An aspartate on a loop, its acidic side chain facing an arginine of the antibody, marked the site that concerns us here. It belonged to the target, bacterial molybdopterin-guanine dinucleotide biosynthesis protein A. Every structure and every change in binding came from a computational model, not from measurement.

The target had this sequence: MKCHNVDVIEVQLVKDYIVRLTFDDGTSGEVDISKIISFEGVFKPLNDREFFSKVTVNSDIGTITWENGADISPSYLREKIINQK

The starting antibody Fv read: VH: QITLKESGPTLVKPTQTLTLTCSFSGFSLSTSDNRVGWIRQPPGKALEWLALIFDSGKAVHTTSLKTRLTISKDTSKNQVVLTMTNMDPVDTATYYCARIGHDYYSHIYAFDIWGQGTTVTVSS VL: ELVLTQPPSVSAAPGQKVTISCSGSSSNLKYYYISWYQQLPGTAPKLLIYDDNKRPSGIPDRFSGSKSGTSATLGITGLQTGDEADYYCGTMENIGDGFVFGGGTELTVL

Folding the sequences together gives this model.
Amino acid sequence: MKCHNVDVIEVQLVKDYIVRLTFDDGTSGEVDISKIISFEGVFKPLNDREFFSKVTVNSDIGTITWENGADISPSYLREKIINQK
Amino acid sequence: QITLKESGPTLVKPTQTLTLTCSFSGFSLSTSDNRVGWIRQPPGKALEWLALIFDSGKAVHTTSLKTRLTISKDTSKNQVVLTMTNMDPVDTATYYCARIGHDYYSHIYAFDIWGQGTTVTVSS
Amino acid sequence: ELVLTQPPSVSAAPGQKVTISCSGSSSNLKYYYISWYQQLPGTAPKLLIYDDNKRPSGIPDRFSGSKSGTSATLGITGLQTGDEADYYCGTMENIGDGFVFGGGTELTVL
């Protein structure tokens, strides 16, 4: 199932590796980041919860990023939230 | 086989706008697996990253040149276009386009495939 | 804003080992994903090392990468005259310029 092209406009750390995302159409959802990507390569630092907690939205790319430039596509995030029933 | 090639003018005059095209094959910008960036290198100097474009069409640019740079894509033509306004002799450089593989499982996340570069001279 | 600093030049004899350092302006490179690029004279750069210490297909194991604390290091053993090149470290970063290269290191094989 393909998701609409949307931007993430807000991220909130819930607990552990779970974040709440708000999209530019006003919808929101929670996702456990550790279950949707491998914490290897550029994502390896996400295993450190202090580093993970510094997640922010980069409005220039319309998605969440971390201090080292790691990011996750907003359409991928949306798809994973939708498929979590 | 993945390839990228830069094209555009080799000589521009000061104040003119430079437009460079990166034509690529063997991958697509229609998914989040790939990104294309531009890097320049003045003669005898270090590499300088300029910009990166995402599958969404959004872009990031080096802060010092942000107001002069525009990067766009034409996914149907497998092209990325860089535009740089108000050219100056200090902008004389070889300009490269290069790909970043952005796959959540293969983990390259580096400029793994480069074009051959195109040399642009800014001179009156 | 992250700045990557490299020595401007290094040299060693054929068959020897050399290391090239890449130091961050921040004291902590722990969270950065370091890549290394080789640029032979008159050619485009080529990816040599990614994810701090991994080699793409076709890069011989005499090229190695490591990272500790405040710096990353490219190691080259069994130096050959064909290794004379400029070497750059680089990393993606969220804040600042999005991607950063070091100033480059010229390797001479004497």

With each chain numbered sequentially, that aspartate was target Asp71 and its partner was VH Arg35. Antibody residues carry a VH or VL label throughout, and all others are the target's. Each mutant was made from the current lead and compared with it.

The first mutant combined VH Arg35→Tyr in CDR-H1 with VH His107→Tyr in CDR-H3, and it ranked far worse. The arginine had formed a salt bridge with target Asp71, while the histidine had rested against Ser38, Glu40 and Gly41, hydrogen-bonding to the Glu40 backbone. Tyrosine could not supply the positive charge, but no reliable pose emerged, and neither substitution could be blamed alone.

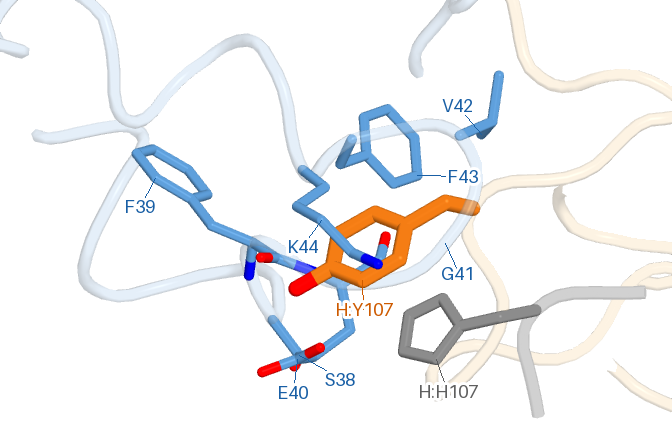
VH His107→Tyr is laid onto the earlier pose beside target Ser38 through Lys44, with the old side chain gray, the new one orange and the target blue. Each close-up shows one of several predicted models, with close polar atoms joined by dashes; a bond that most other predictions lack is treated as absent in the text.

VL Lys30→Gly in CDR-L1, together with VL Glu93→Pro in CDR-L3, was strongly disfavored by the calculation. The lysine had paired with target Asp48, and the glutamate had only grazed Glu67, Asn68 and Gly69. This mutant could not be placed with confidence. Beyond removing a salt bridge, glycine and proline may have altered the shapes of the loops.

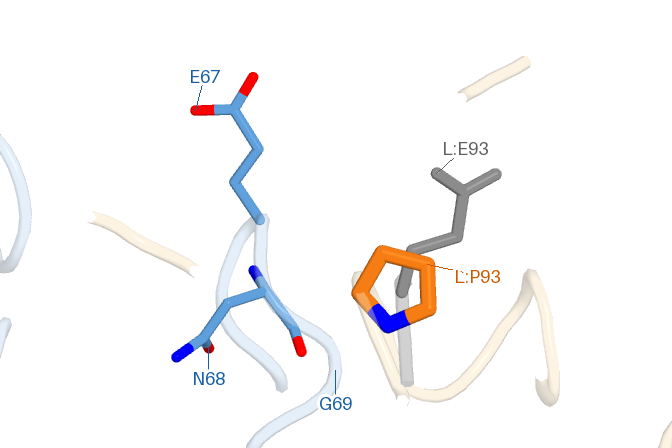
VL Glu93→Pro is superimposed on the earlier pose near target Glu67, Asn68 and Gly69.

With VH His107→Tyr and VL Glu93→Tyr, predicted affinity fell. A larger ring may have fitted poorly where the histidine had met the backbone of target Glu40, but the binding geometry was too uncertain to show what either tyrosine did.

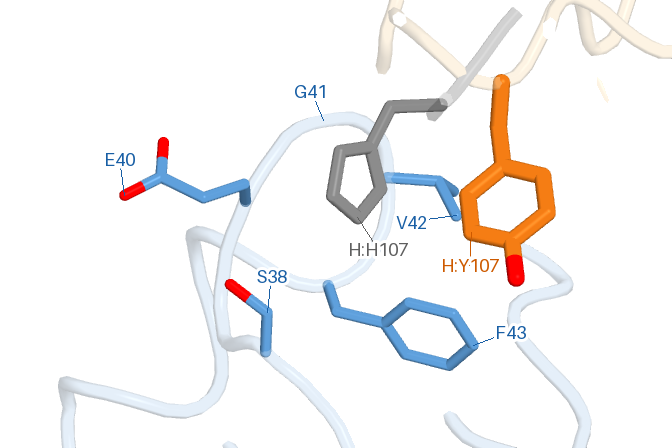
VH His107→Tyr appears with target Ser38, Glu40, Gly41, Val42 and Phe43.

VL Tyr33→Val, in CDR-L1, ranked better and became the current lead. The tyrosine had covered target Gly41 and Val42. Valine kept the Val42 contact, while VL Asp51 eased away from Gly41. Contacts alone did not explain the gain, though a compact hydrophobic group perhaps sat more comfortably against this loop.

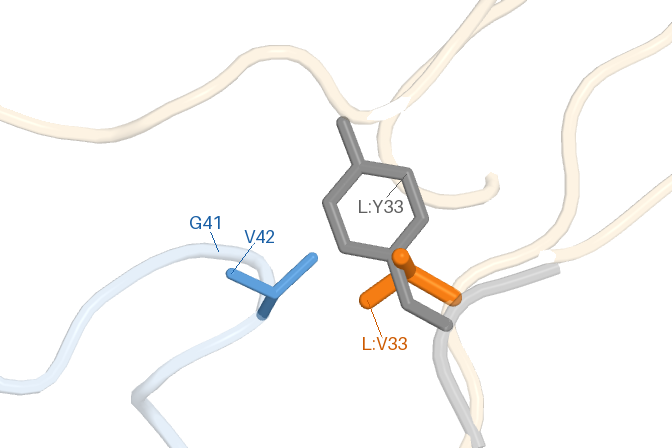
VL Tyr33→Val faces target Gly41 and Val42.

Two CDR-H2 substitutions, VH Phe54→Tyr and VH Val60→Arg, gave a mutant that was superior by the score, and both were carried forward. The aromatic ring stayed on target Ile61, and arginine now lay against that residue, which valine had scarcely reached. Its long aliphatic stem may have helped bury the isoleucine, although the two effects were not separated. The gain came despite VH Asp33 approaching the like charge of Asp71.

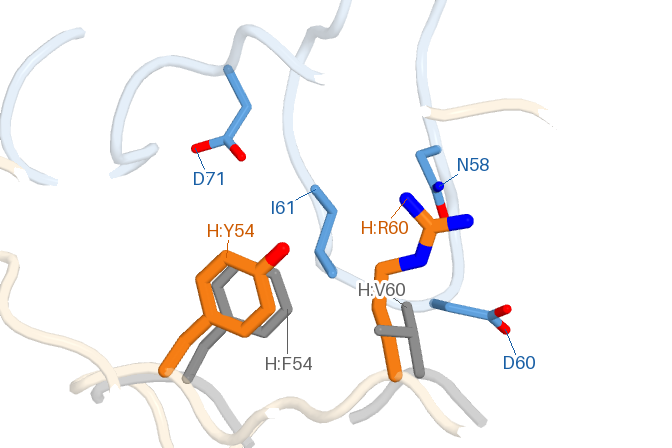
VH Phe54→Tyr and VH Val60→Arg are shown with target Asn58, Asp60, Ile61 and Asp71.

Pairing VH Arg60→Ile with VL Tyr31→Met, in CDR-L1, proved inferior by the score. Isoleucine made only a glancing contact with target Ile61. The tyrosine had packed against Pro45 and Phe51 and hydrogen-bonded to Asp48, whereas methionine retained just the backbone bond to Asn68. VL Asn94 also lost its hydrogen bonds to Asn58 and Glu67, so the cost had several possible sources.

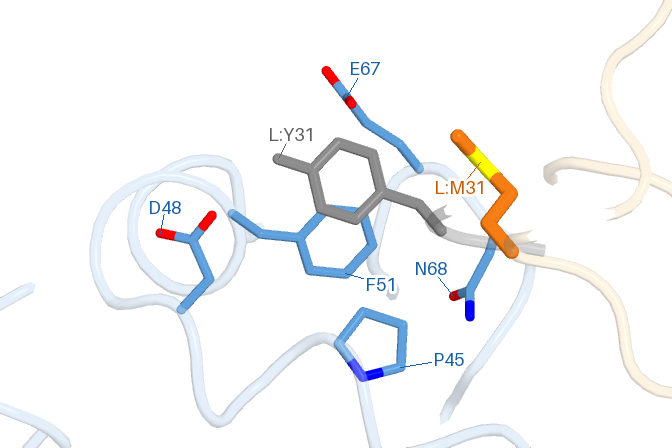
VL Tyr31→Met is seen among target Pro45, Asp48, Phe51, Glu67 and Asn68.

On its own, VH Lys58→Val in CDR-H2 made predicted affinity fall sharply. Lysine had bridged to target Asp7 while lying along Asp60 and Ile61. Valine kept only Ile61, and VH Arg60 lost its hold there. A hydrogen bond gained between VH Tyr105 and target Tyr76 did not compensate. This acidic patch seemed to call for both reach and positive charge.

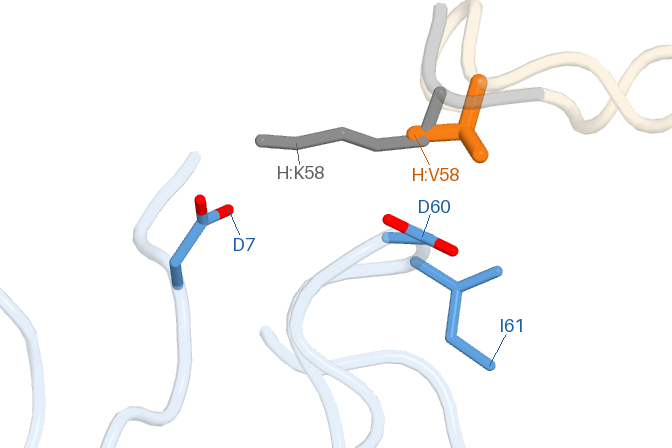
VH Lys58→Val is drawn with target Asp7, Asp60 and Ile61.

Next came VL Tyr31→Leu with VL Asp51→Gly in CDR-L2, which the calculation disfavored. Leucine preserved the contact with target Phe51 and the backbone bond to Asn68, but gave up Pro45 and Asp48. VL position 51 merely brushed Gly41 before and after, and VH His107 gained a hydrogen bond to Ser38. The missing tyrosine was a plausible cause, though not an isolated one.

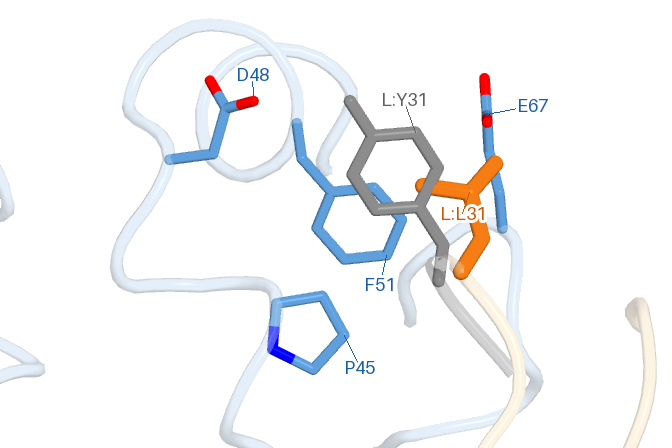
VL Tyr31→Leu appears beside target Pro45, Asp48, Phe51 and Glu67.

VH Tyr105→Ile, in CDR-H3, left the ranking essentially unchanged and was not kept. In the current lead the tyrosine had only skimmed target Tyr76, and isoleucine found no consistent partner, so there was apparently little to lose.

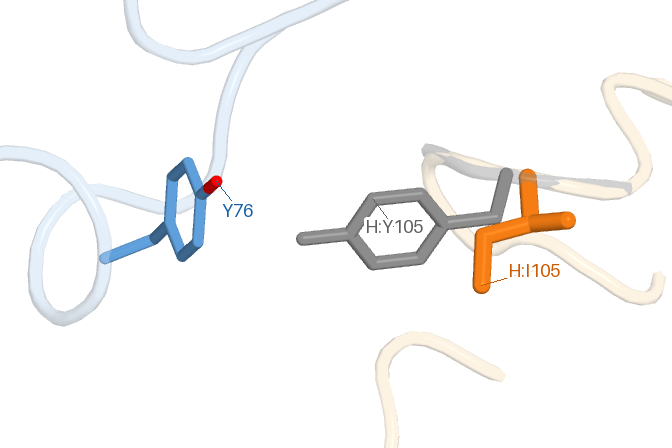
VH Tyr105→Ile is shown near target Tyr76.

The reversion VH Tyr54→Phe, joined by VL Asn94→Val in CDR-L3, ranked much worse. Phenylalanine still met target Ile61. The asparagine, however, had hydrogen-bonded to Asn58, packed against Thr65 and Glu67, and bonded to Glu67 backbone to backbone. Valine traded all that for contact with Asn68. Losing this polar network probably mattered, even though VH Arg60 gained a salt bridge to Asp60 and VH Asp33 moved clear of Asp71.

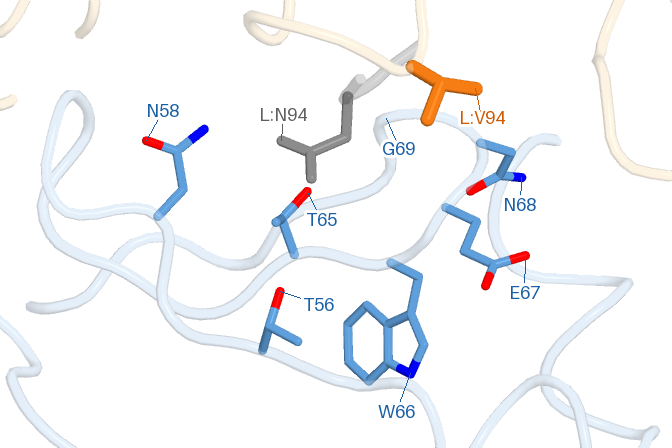
VL Asn94→Val is drawn with target Thr56, Asn58 and Thr65 through Gly69.

VL Glu93→Leu came out about level by the score, so the current lead stood. Both side chains stayed at the fringe of target Glu67, Asn68 and Gly69, which may be why removing the charge mattered little. An added contact between VL Asn94 and target Trp66 brought no evident benefit.

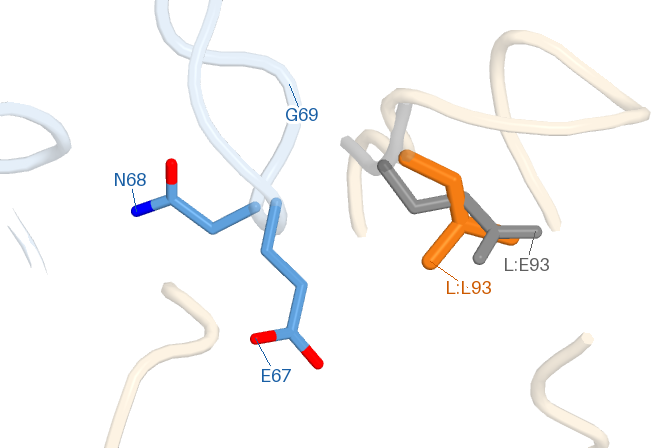
VL Glu93→Leu lies near target Glu67, Asn68 and Gly69.

For VH Arg35→Ser, predicted affinity fell. The salt bridge to target Asp71 disappeared, and the short serine made no lasting contact. VH Tyr54 and VH Arg60 turned to Asp71, with a hydrogen bond and a salt bridge respectively, but packing on Asp60 and Ile37 was lost. The rearrangement seemed an incomplete replacement for the original charge pair.

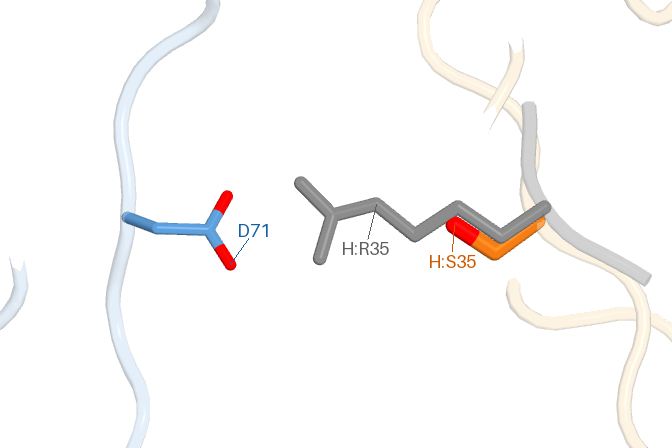
VH Arg35→Ser faces target Asp71.

VL Tyr31→Glu was inferior by the score. Glutamate maintained contact with target Pro45 and Phe51, as well as the backbone bond to Asn68, but lost the hydrogen bond to Asp48. This single substitution suggested that a ring with a donor hydroxyl suited the partly hydrophobic, partly acidic patch better than another negative charge did.

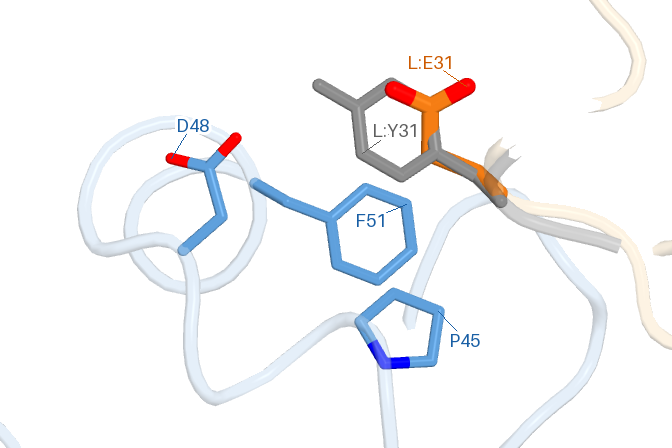
VL Tyr31→Glu is seen with target Pro45, Asp48 and Phe51.

The neighboring CDR-L1 substitutions VL Tyr32→Phe and VL Val33→Phe ranked worse. The first ring added target Glu67 to its Asn68 contact, and the second added Pro45 to Gly41 and Val42. Elsewhere, VH Tyr54 bonded to Asp71 and VH Lys58 left Asp60. Wider contact in this loop did not pay, consistent with a preference for a small residue at VL position 33, although the lost hydroxyl could also have contributed.

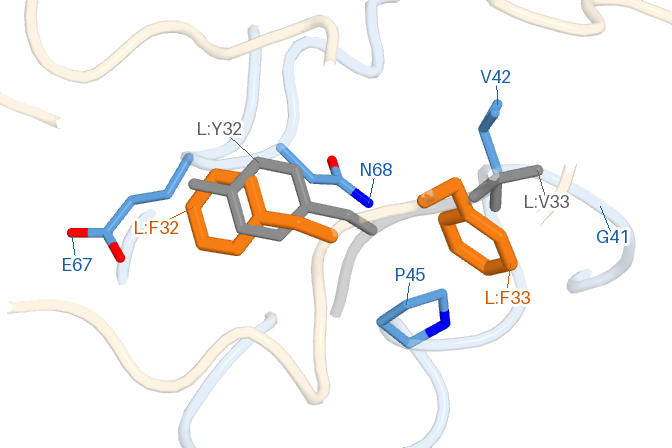
VL Tyr32→Phe and VL Val33→Phe appear with target Gly41, Val42, Pro45, Glu67 and Asn68.

With VH Asn34→Val in CDR-H1 and VH Ser106→Gly in CDR-H3, predicted affinity rose, and this mutant became the current lead. Neither position steadily touched the target, before or after. Around them, VH Tyr105 settled on Glu40, VH Asp33 withdrew from Asp71, and VH Tyr104 released Ile37 and Phe43. The benefit was presumably indirect, through loop shape or reduced repulsion, and could not be assigned to either substitution.

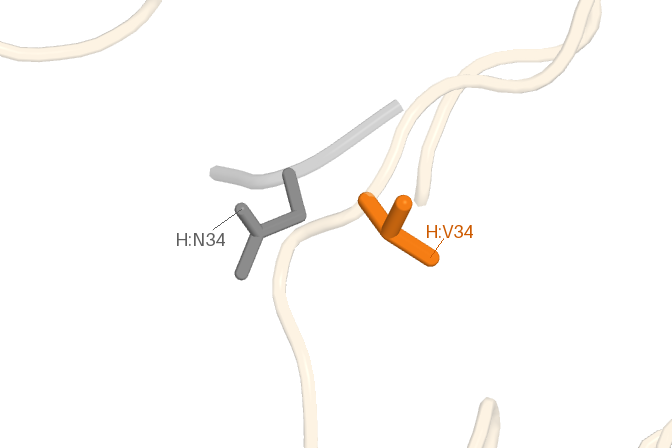
VH Asn34→Val is shown with no target residue close enough to draw.

VH Tyr109→Arg in CDR-H3, combined with VL Tyr31→Trp, was heavily disfavored by the calculation. The VH tyrosine had touched target Val42 and Ala70 and hydrogen-bonded to both the backbone and side chain of Asp71. Arginine kept Val42, bonded to the Gly69 backbone and formed a salt bridge with Asp71. Tryptophan held Pro45, Phe51 and Asn68 but lost Asp48. The pose shifted, and packing on Glu40 and Gly69 dropped away, suggesting that a new charge pair could not offset a disturbed fit.

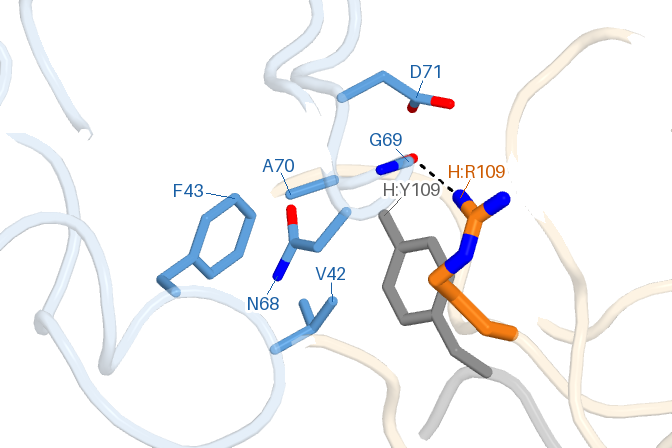
VH Tyr109→Arg is drawn with target Val42, Phe43 and Asn68 through Asp71.

The best design overall therefore carried VH Asn34→Val, VH Phe54→Tyr, VH Val60→Arg, VH Ser106→Gly and VL Tyr33→Val. It ranked far better than the start, and its interface was predicted with confidence.

Its sequence was: VH: QITLKESGPTLVKPTQTLTLTCSFSGFSLSTSDVRVGWIRQPPGKALEWLALIYDSGKARHTTSLKTRLTISKDTSKNQVVLTMTNMDPVDTATYYCARIGHDYYGHIYAFDIWGQGTTVTVSS VL: ELVLTQPPSVSAAPGQKVTISCSGSSSNLKYYVISWYQQLPGTAPKLLIYDDNKRPSGIPDRFSGSKSGTSATLGITGLQTGDEADYYCGTMENIGDGFVFGGGTELTVL

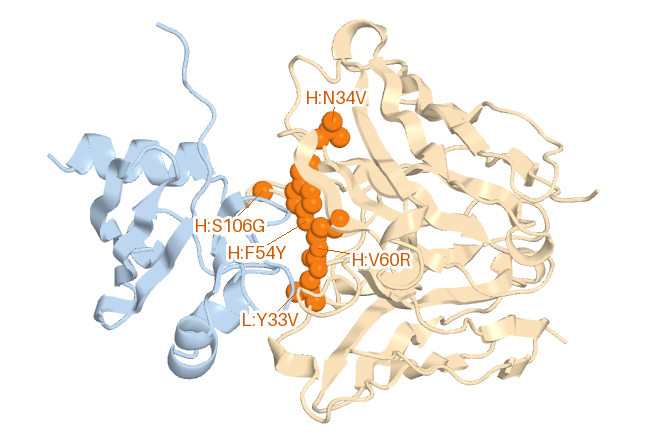
The whole final complex shows the target in pale blue, the binder in pale orange and the side chains that differ from the start as orange spheres.

So what did this target want? The predictions favored long, positive side chains opposite its aspartates, with VH Arg35 at Asp71 and VH Lys58 at Asp7, joined in the final model by framework VH Lys66 at Asp60. They favored VH Tyr54 and VH Arg60 together around Ile61, and a compact VL Val33 against Val42. They also favored residues that both packed and hydrogen-bonded: VL Tyr31 at Pro45, Asp48 and Phe51 and, on evidence from paired substitutions, VL Asn94 at Asn58 and Glu67 and VH Tyr109 at Val42 and Asp71. Just off the interface, they preferred VH Val34 with VH Gly106. The changes to avoid, by the same predictions, were shortening the salt-bridging residues, replacing those hydrogen-bonding side chains, and putting an aromatic ring at VL position 33.